A binder for peptide methionine sulfoxide reductase MsrB faces a chemically mixed site. Built largely from loops, it sets exposed aromatic rings beside charged side chains and bare backbone. Covering the greasy parts frees water, but any polar group buried along the way needs a new partner, and everything has to fit at once.

The target sequence is: MDKVQKTDEEWRRELTAEQYHVTREKGTERPFSGEYDKTKETGTYLCVACGNPLFTSETKFDSGSGWPSFSAPLSQESVRTEEDDKLFMRRTEVLCSRCDAHLGHVFDDGPQPTGQRYCMNSVALKLEKEGEKK

The starting design, a 93-residue minibinder, is: QKLKKIKTFKIEQIEENEYEVKASGGDFEEILVRLNIEELPDGTKKVTLHIDAIWDEDDDWLQKRFEVNPKNVPLEELEKIAKEKIEKVLNLR

Folding the sequences together gives this model.
């Protein structure tokens, strides 16, 4: 089990202020502002904090919501979920399974066959383009 | 118990078939709406609204999506549609 645990001070040193706010303080980037909202490039979306592979571009779709959206995670072990009652709404929070970074939320209004829409913050992700790594 | 009201409202066209609304009201400090207009084969319009609303400094956005199909979309009609759906969001609790 490749869990990643760091102190808040360690995360603050490693992450930008915006990355820390989103991933460690459960913030949400402004809609329509994220780097990956409209991205069409092929590759794998990694957790920006720990590098855990989370989503593949193959499940990415245009939801029109203002945030990058995926119909499924890379695997069942890539993410975990928790119930979230903030903002007078009940939502399902999605976290990186390795480092517990807050990624966004998942909804039941996604495309078939999964019916799921993983609505993610671009700031929490890093696209590893196809053919880019060794 | 009390109905929540729009406090501020401004609509601007940002592209040929796209409008942006900035508003506030109820418990929300900022409400952003993106309206997209699509012409349908029968001559009516499809207006899609994405409404993103935020309480003060929590930085967590409430998100709702609506579709309507008016016959015509003069600015006055778009304002009416946007205000109606914003008010629905203001009172979702």
């Amino acid at each position: 089990m490749d869990k990643v645990q760091k102190t808040d001070e360690e995360w603050r040193r490693e992450l930008t202020a915006e990355q820390y706010h989103v991933t460690r303080e459960k913030g949400t980037e402004r809609p329509f502002s994220g780097e990956y909202d409209k991205t069409k490039e092929t590759g794998t979306y990694l957790c920006v904090a720990c590098g855990n592979p989370l989503f593949t571009s193959e499940t990415k779709f245009d939801s029109g919501s203002g945030w990058p959206s995926f119909s499924a995670p890379l695997s069942q072990e890539s993410v975990r979920t928790e119930e979230d009652d903030k903002l007078f709404m009940r939502r399902t929070e999605v976290l990186c399974s390795r480092c517990d970074a807050h990624l966004g939320h998942v909804f039941d209004d996604g495309p078939q066959p999964t019916g799921q829409r993983y609505c993610m913050n671009s700031v929490a992700l890093k696209l590893e383009k196809e053919g880019e790594k060794k | 118990q009390k109905l929540k009201k729009i406090k501020t409202f401004k609509i601007e066209q940002i592209e040929e078939n796209e409008y942006e609304v900035k508003a506030s009201g109820g418990d929300f400090e900022e409400i952003l709406v993106r309206l997209n207009i699509e012409e349908l084969p029968d001559g009516t319009k499809k207006v899609t609204l994405h409404i993103d609303a935020i309480w003060d400094e929590d930085d967590d956005w409430l998100q709702k999506r609506f579709e309507v199909n008016p016959k015509n979309v003069p600015l006055e009609e778009l304002e009416k549609i946007a205000k109606e759906k914003i008010e629905k969001v203001l009172n979702l609790r």

All structures and binding effects described here are computed predictions, and none is an experimental finding. Each design is compared with the reference, the best design up to that point. At first this is the starting design, which has no reliable modelled position on the target.

K64F, in the binder's fifth strand, is predicted to boost binding greatly. The binder now takes up a defined position, with its Phe64 against the target's Met89. An aromatic ring suits methionine's flexible, sulfur-containing side chain, and is probably much easier to bury there than a charged lysine. This design becomes the reference.

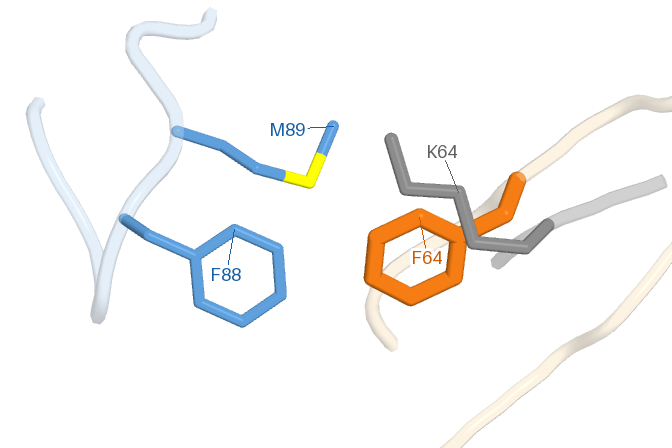
K64F beside target Phe88 and Met89, with the old side chain in gray, the new one in orange and target residues in blue. Throughout, dashed lines are the polar contacts of just the one model drawn; the text goes by what most predictions agree on, which may be fewer bonds.

D59P+L92Q makes a poorer predicted binder and is set aside. The binder's Asp59 rests against target His21 and hydrogen-bonds to it, while its backbone bonds to that of target Thr28. Proline, which has neither a carboxylate nor a backbone NH, keeps no steady contact, and neighboring Asp60 stops leaning on target Lys86. Binder residue 92 meets target Phe88 as either leucine or glutamine. The contacts point toward the proline, though the edits are not separated.

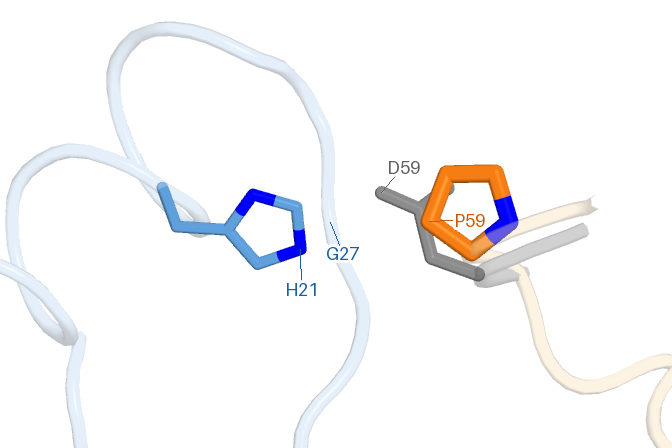
D59P with target His21 and Gly27.

With H50F, predicted binding diminishes sharply. His50, in the binder's fourth strand, hydrogen-bonds to the backbone of target Ser63 and lies against Gly64 and Ser65. Phenylalanine cannot make that bond, and the variant has no dependable placement. In this sequence context, the loss apparently goes uncompensated.

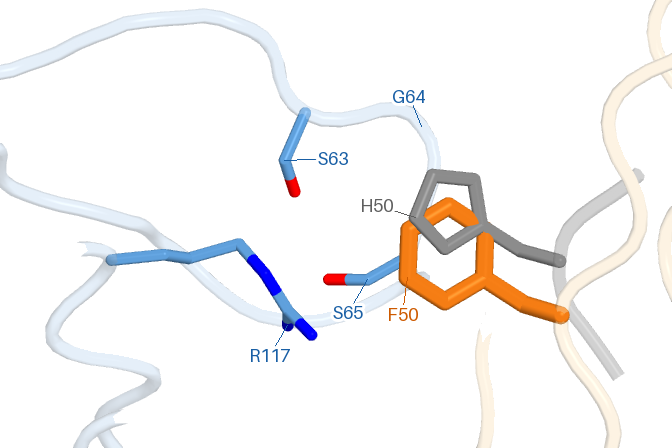
H50F with target Ser63, Gly64, Ser65 and Arg117.

D52Y, on the same strand, gives a far poorer predicted binder. Where the aspartate touches target Pro31 and Trp67, tyrosine also reaches Phe32 and Ser65, hydrogen-bonding to the latter's backbone. However, the binder's His50 loses its hold on target Ser63 and Gly64. The large ring may win its own contacts by displacing its neighbor's.

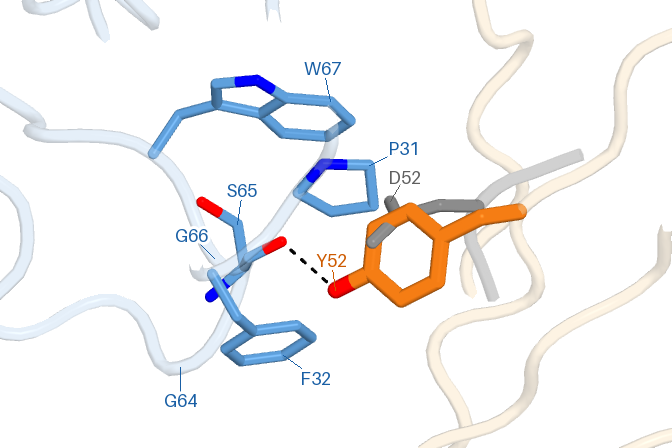
D52Y with target Pro31, Phe32, Ser65 and Trp67.

F28Y+Q63M is predicted to diminish binding. Binder residue 28 goes from no steady contact to grazing target Phe88. The binder's Gln63 lies against target Trp67 and Phe107 and hydrogen-bonds to Arg117; methionine keeps the aromatic contacts but lacks the amide for that bond. Binder Asp59 also loses its backbone bond to target Thr28, and binder Asp60 its packing against target Lys86. The missing polar links are a plausible cause.

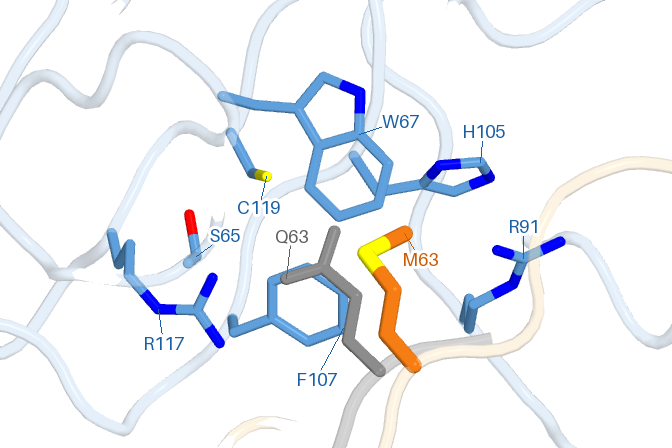
Q63M with target Trp67, Phe107 and Arg117.

N36R+D60N yields a better predicted binder. In the binder's third strand, Asn36 only brushes target Gly64, whereas the longer, positive arginine forms a salt bridge with target Asp62. Binder Asp60 gives up salt bridges to target Lys86 and Arg91 and a hydrogen bond to Thr28, leaving asparagine with only glancing contacts. The backbone bond from binder Asp59 goes too. The new bridge may outweigh these losses, although neither edit is tested alone. Both enter the reference.

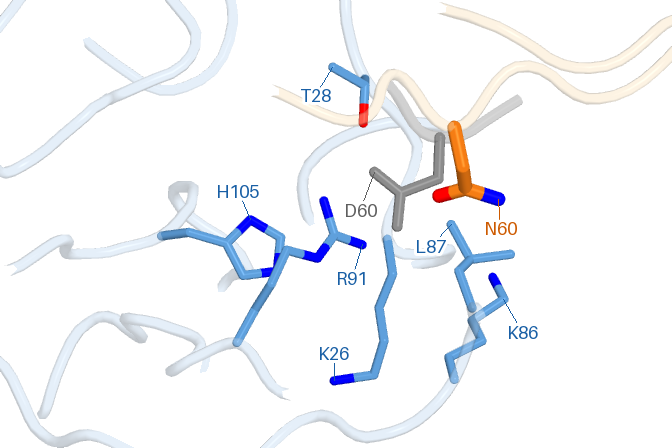
D60N with target Lys26, Thr28, Lys86 and Arg91.

D52Y+D59Q is predicted to diminish binding severely. In the reference, binder Asp52 touches target Pro31 and Trp67, and binder Asp59 hydrogen-bonds to target His21. The variant cannot be placed reliably, so its contacts offer no explanation, but the result agrees with that of D52Y alone.

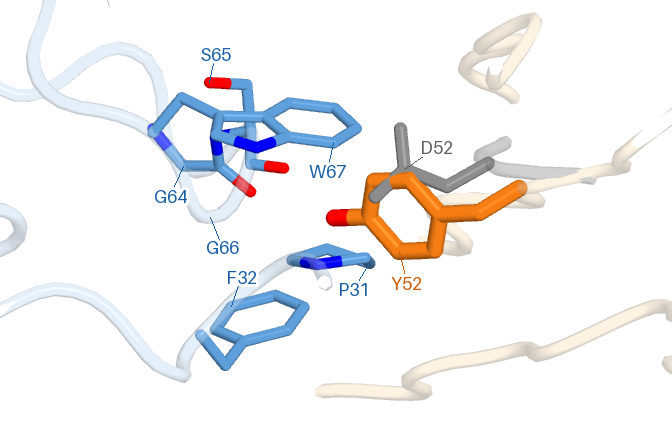
D52Y with target Pro31, Phe32 and the stretch from Gly64 to Trp67.

R34W+R36Q produces a much poorer predicted binder, with no settled position. It removes the binder's Arg34, which lies against target Phe32, and Arg36, which pairs with target Asp62. Neutral glutamine cannot sustain a salt bridge, and tryptophan is far more rigid than arginine, so either edit could be costly.

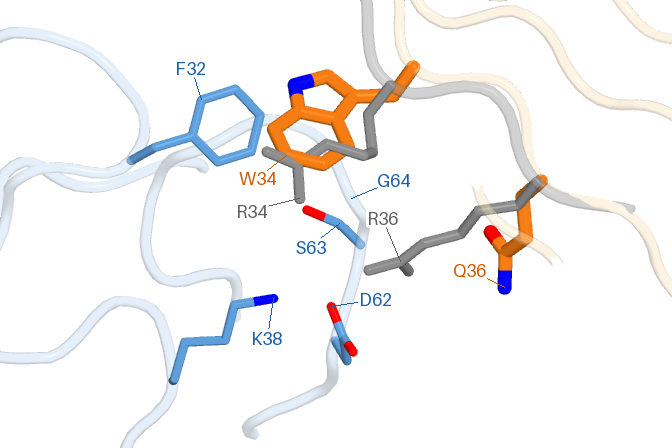
R34W+R36Q laid onto the reference's pose, near target Phe32, Lys38 and Asp62.

Under L32Y+Q63M, predicted binding diminishes steeply. The binder's Leu32 only skims target Arg30, Pro31 and Phe32, but light contact need not mean there is room for tyrosine. Methionine again removes the amide that bonds to target Arg117. With no trustworthy complex, the two effects cannot be untangled.

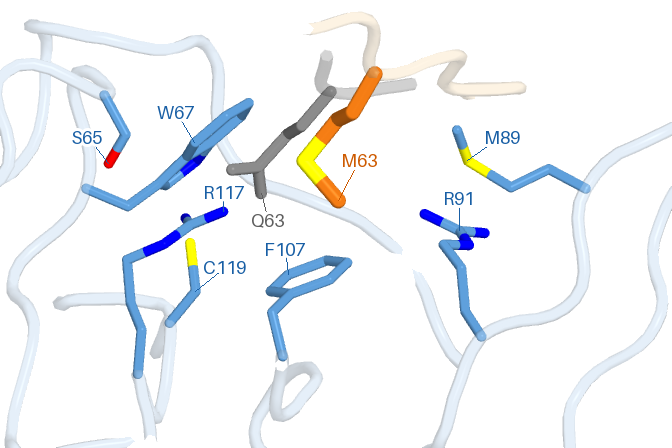
Q63M among target Ser65, Trp67, Phe107 and Arg117.

R34W by itself is a far poorer predicted binder. Tryptophan might seem a natural partner for target Phe32, yet replacing the arginine there leaves the binder without a clear docking position. This edit therefore suffices for a large loss even with binder Arg36 intact, perhaps because the spot needs a slender, flexible side chain.

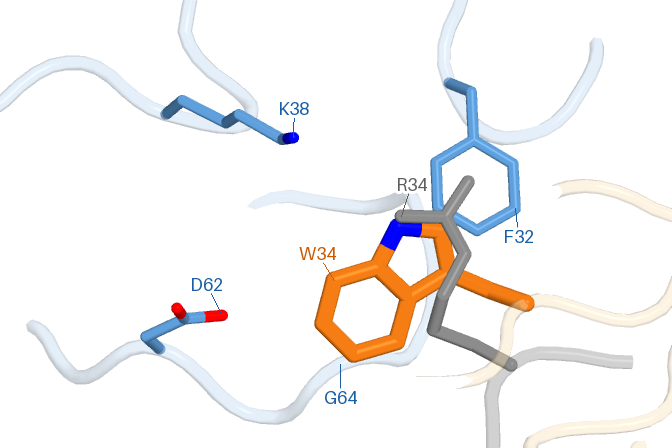
R34W with target Phe32, Lys38, Asp62 and Gly64.

W61F+Q63Y is expected to diminish binding greatly. The binder's Trp61, in a loop, spans target Thr28, Arg30, Pro31 and Trp67. Phenylalanine offers less surface for that job, while tyrosine puts a bulky ring where binder Gln63 fits against target Trp67, Phe107 and Arg117. No convincing arrangement emerges.

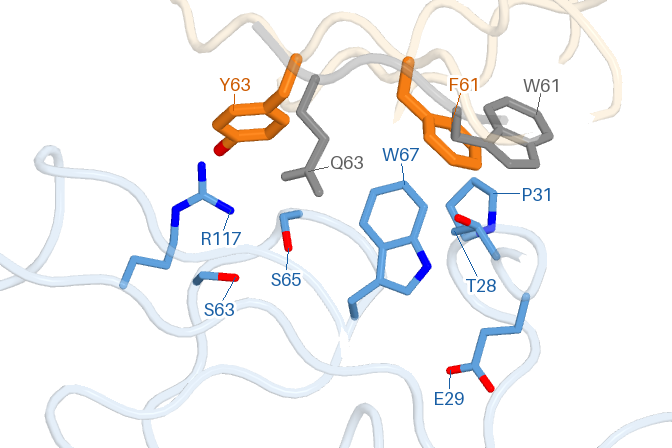
W61F+Q63Y with target Thr28, Pro31, Trp67 and Arg117.

W61F+Q63E also makes a much poorer predicted binder, again of uncertain placement. Glutamate preserves glutamine's shape and could in principle pair with target Arg117, but burying a charge beside aromatic rings is expensive. The smaller ring at binder position 61, shared with the previous design, could equally be responsible.

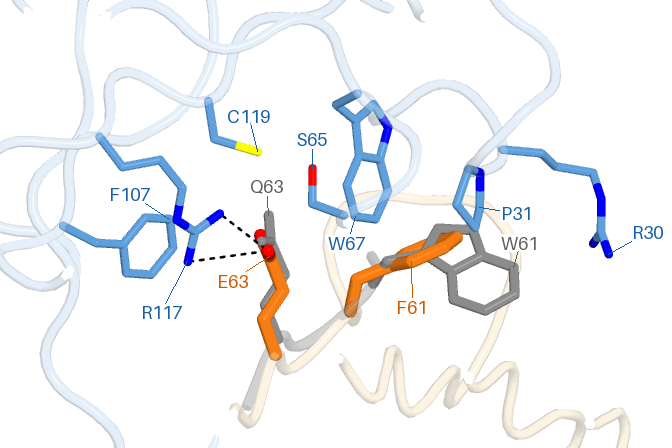
W61F+Q63E with target Pro31, Trp67, Phe107 and Arg117.

For D52Y+Q63Y, the prediction is greatly diminished binding. Binder Asp52 and Gln63 both touch target Trp67, so two tyrosines may overcrowd its surroundings. The modelled complex is too uncertain to confirm this.

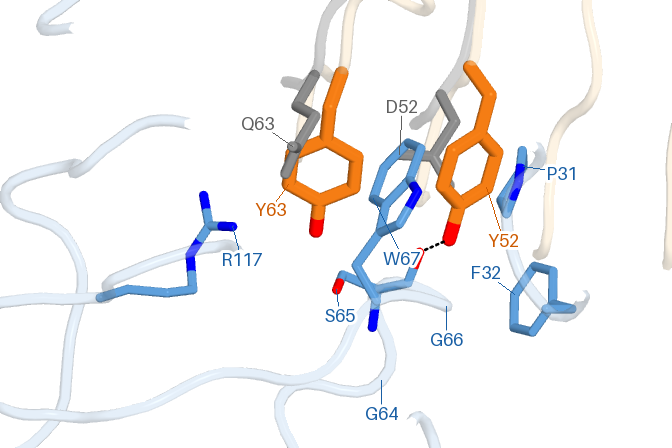
D52Y+Q63Y with target Pro31, Phe32, Trp67 and Arg117.

H50F+D52L is predicted to boost binding, and both edits join the reference. The binder's Phe50 gives up the hydrogen bond to target Ser63 but stays against Gly64 and Ser65 and reaches Arg117. Binder Leu52 keeps target Pro31 and Trp67 and adds Phe32, while binder Asp59 regains its backbone bond to target Thr28. Since H50F alone fares badly in an earlier reference, context matters. Positions 50 and 52 sit side by side on one face of the strand, and replacing the charge with leucine may let them form a continuous nonpolar patch. The N36R+D60N background could also contribute.

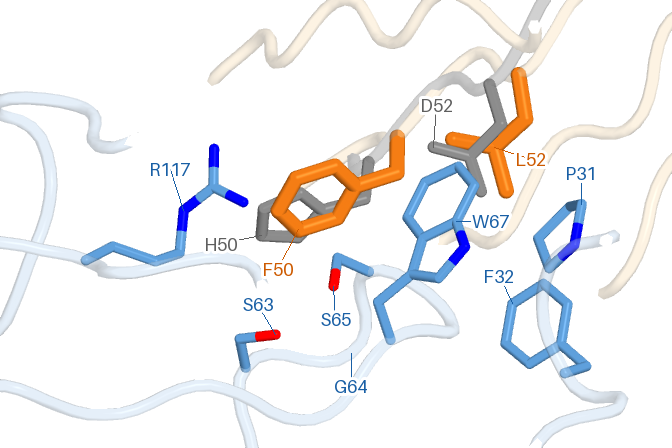
H50F+D52L with target Pro31, Phe32, Ser65, Trp67 and Arg117.

E30G+R36G leaves a far poorer predicted binder, with no well-defined complex. The edits erase the salt bridges from binder Glu30 to target Arg30 and from binder Arg36 to target Asp62. Glycine also tends to destabilize strands, so the fold itself may suffer.

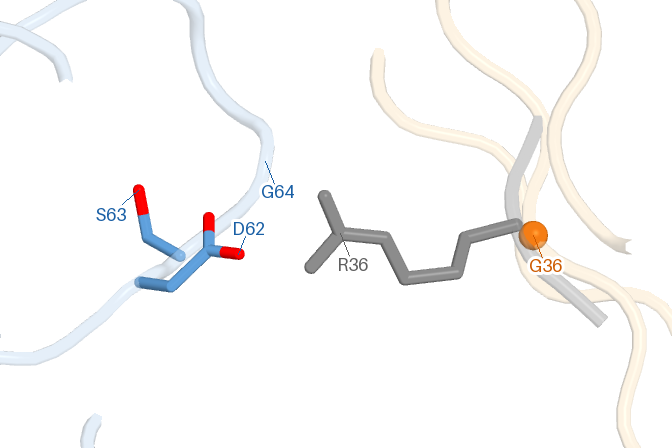
R36G laid onto the reference's pose, near target Asp62, Ser63 and Gly64.

E30D+L32V is predicted to diminish binding drastically, and the binder's position becomes unclear. Each edit keeps the side chain's character while removing one carbon. Binder Asp30 may fall short of target Arg30, and binder Val32 may lose leucine's light touch on target Arg30 and Pro31. Reach appears to matter along with chemistry.

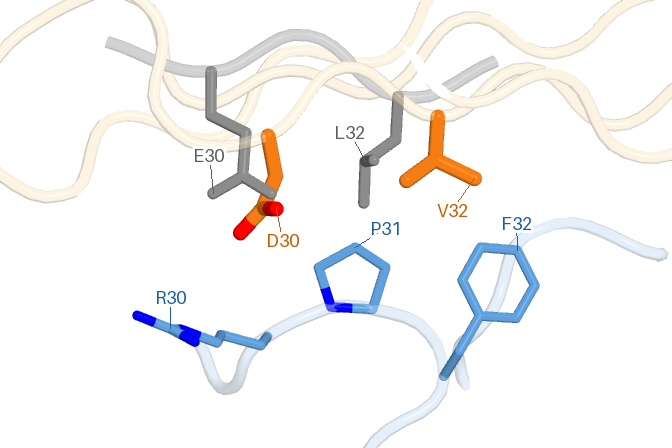
E30D+L32V with target Arg30, Pro31 and Phe32.

L52T+L62Y results in a much poorer predicted binder. The smaller, more polar threonine keeps target Pro31 and Trp67 but loses Phe32. Binder Tyr62 retains leucine's contact with target Leu87, adding a hydrogen bond to its backbone and contact with target Met89. Meanwhile, binder Gln63 leaves target Phe107 and bonds to the Ser65 backbone, and binder Asp59 loses its bond to target Thr28. The new hydrogen bonds seem not to repay the disturbed packing.

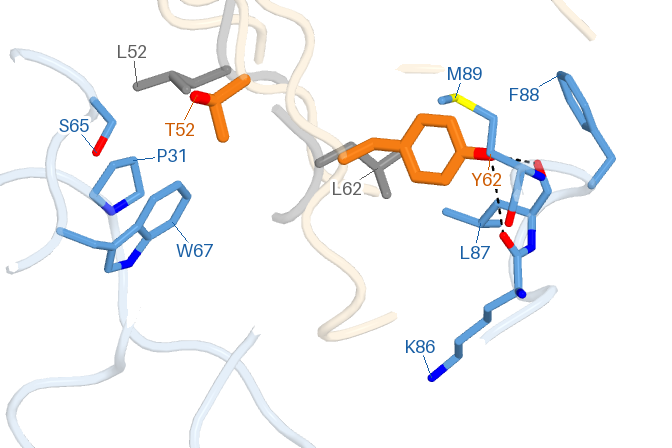
L52T+L62Y with target Pro31, Trp67, Leu87 and Met89.

R34Y+Q63L strongly diminishes predicted binding. An aromatic ring again replaces the arginine beside target Phe32, and leucine cannot reproduce glutamine's hydrogen bond to target Arg117. Both changes echo earlier losses, though the variant has no reliable placement to show which matters more.

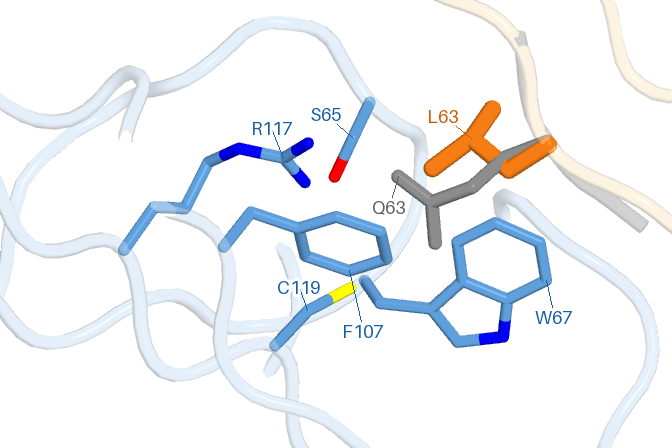
Q63L laid onto the reference's pose, near target Trp67, Phe107 and Arg117.

The best design overall carries N36R+H50F+D52L+D60N+K64F and is a far better predicted binder than the start, with a confidently modelled interface. Its sequence is: QKLKKIKTFKIEQIEENEYEVKASGGDFEEILVRLRIEELPDGTKKVTLFILAIWDEDDNWLQFRFEVNPKNVPLEELEKIAKEKIEKVLNLR

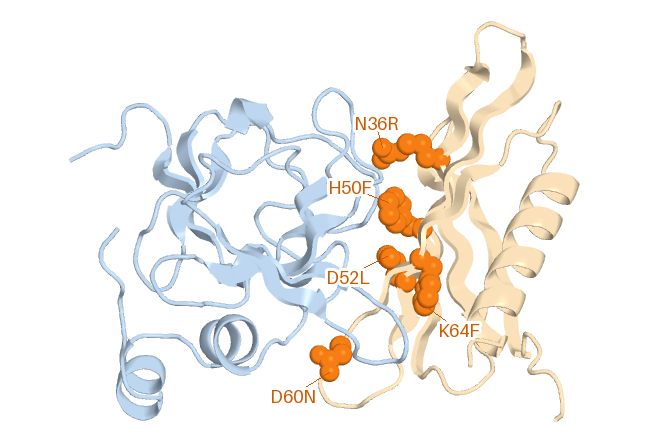
The whole final complex, with the target in pale blue, the binder in pale orange and side chains that differ from the start as orange spheres.

Against MsrB, the predictions favor a closely fitted nonpolar center. The clearest single gain is phenylalanine at binder position 64, against target Met89. Leucine at binder position 52 covers target Pro31, Phe32 and Trp67, and is favored together with phenylalanine at 50. The best design also keeps its broad Trp61 over target Pro31 and Trp67, its Trp55 and Leu62 on target Leu87, and its Leu92 on target Phe88.

Around that center, the predictions favor long polar side chains on the binder: Glu30 for target Arg30, Arg36 for target Asp62, Arg34 along target Phe32, and Gln63, which both meets the target's aromatic rings and hydrogen-bonds to its Arg117. They argue most directly against tryptophan at binder position 34, tyrosine at 52, and phenylalanine at 50 without its accompanying edits. Paired edits also caution against proline at 59, replacing Gln63, or shortening the side chains at 30, 32, 36 and 61. At this site, a side chain that adds contacts of its own can still lower predicted binding if its neighbors lose theirs.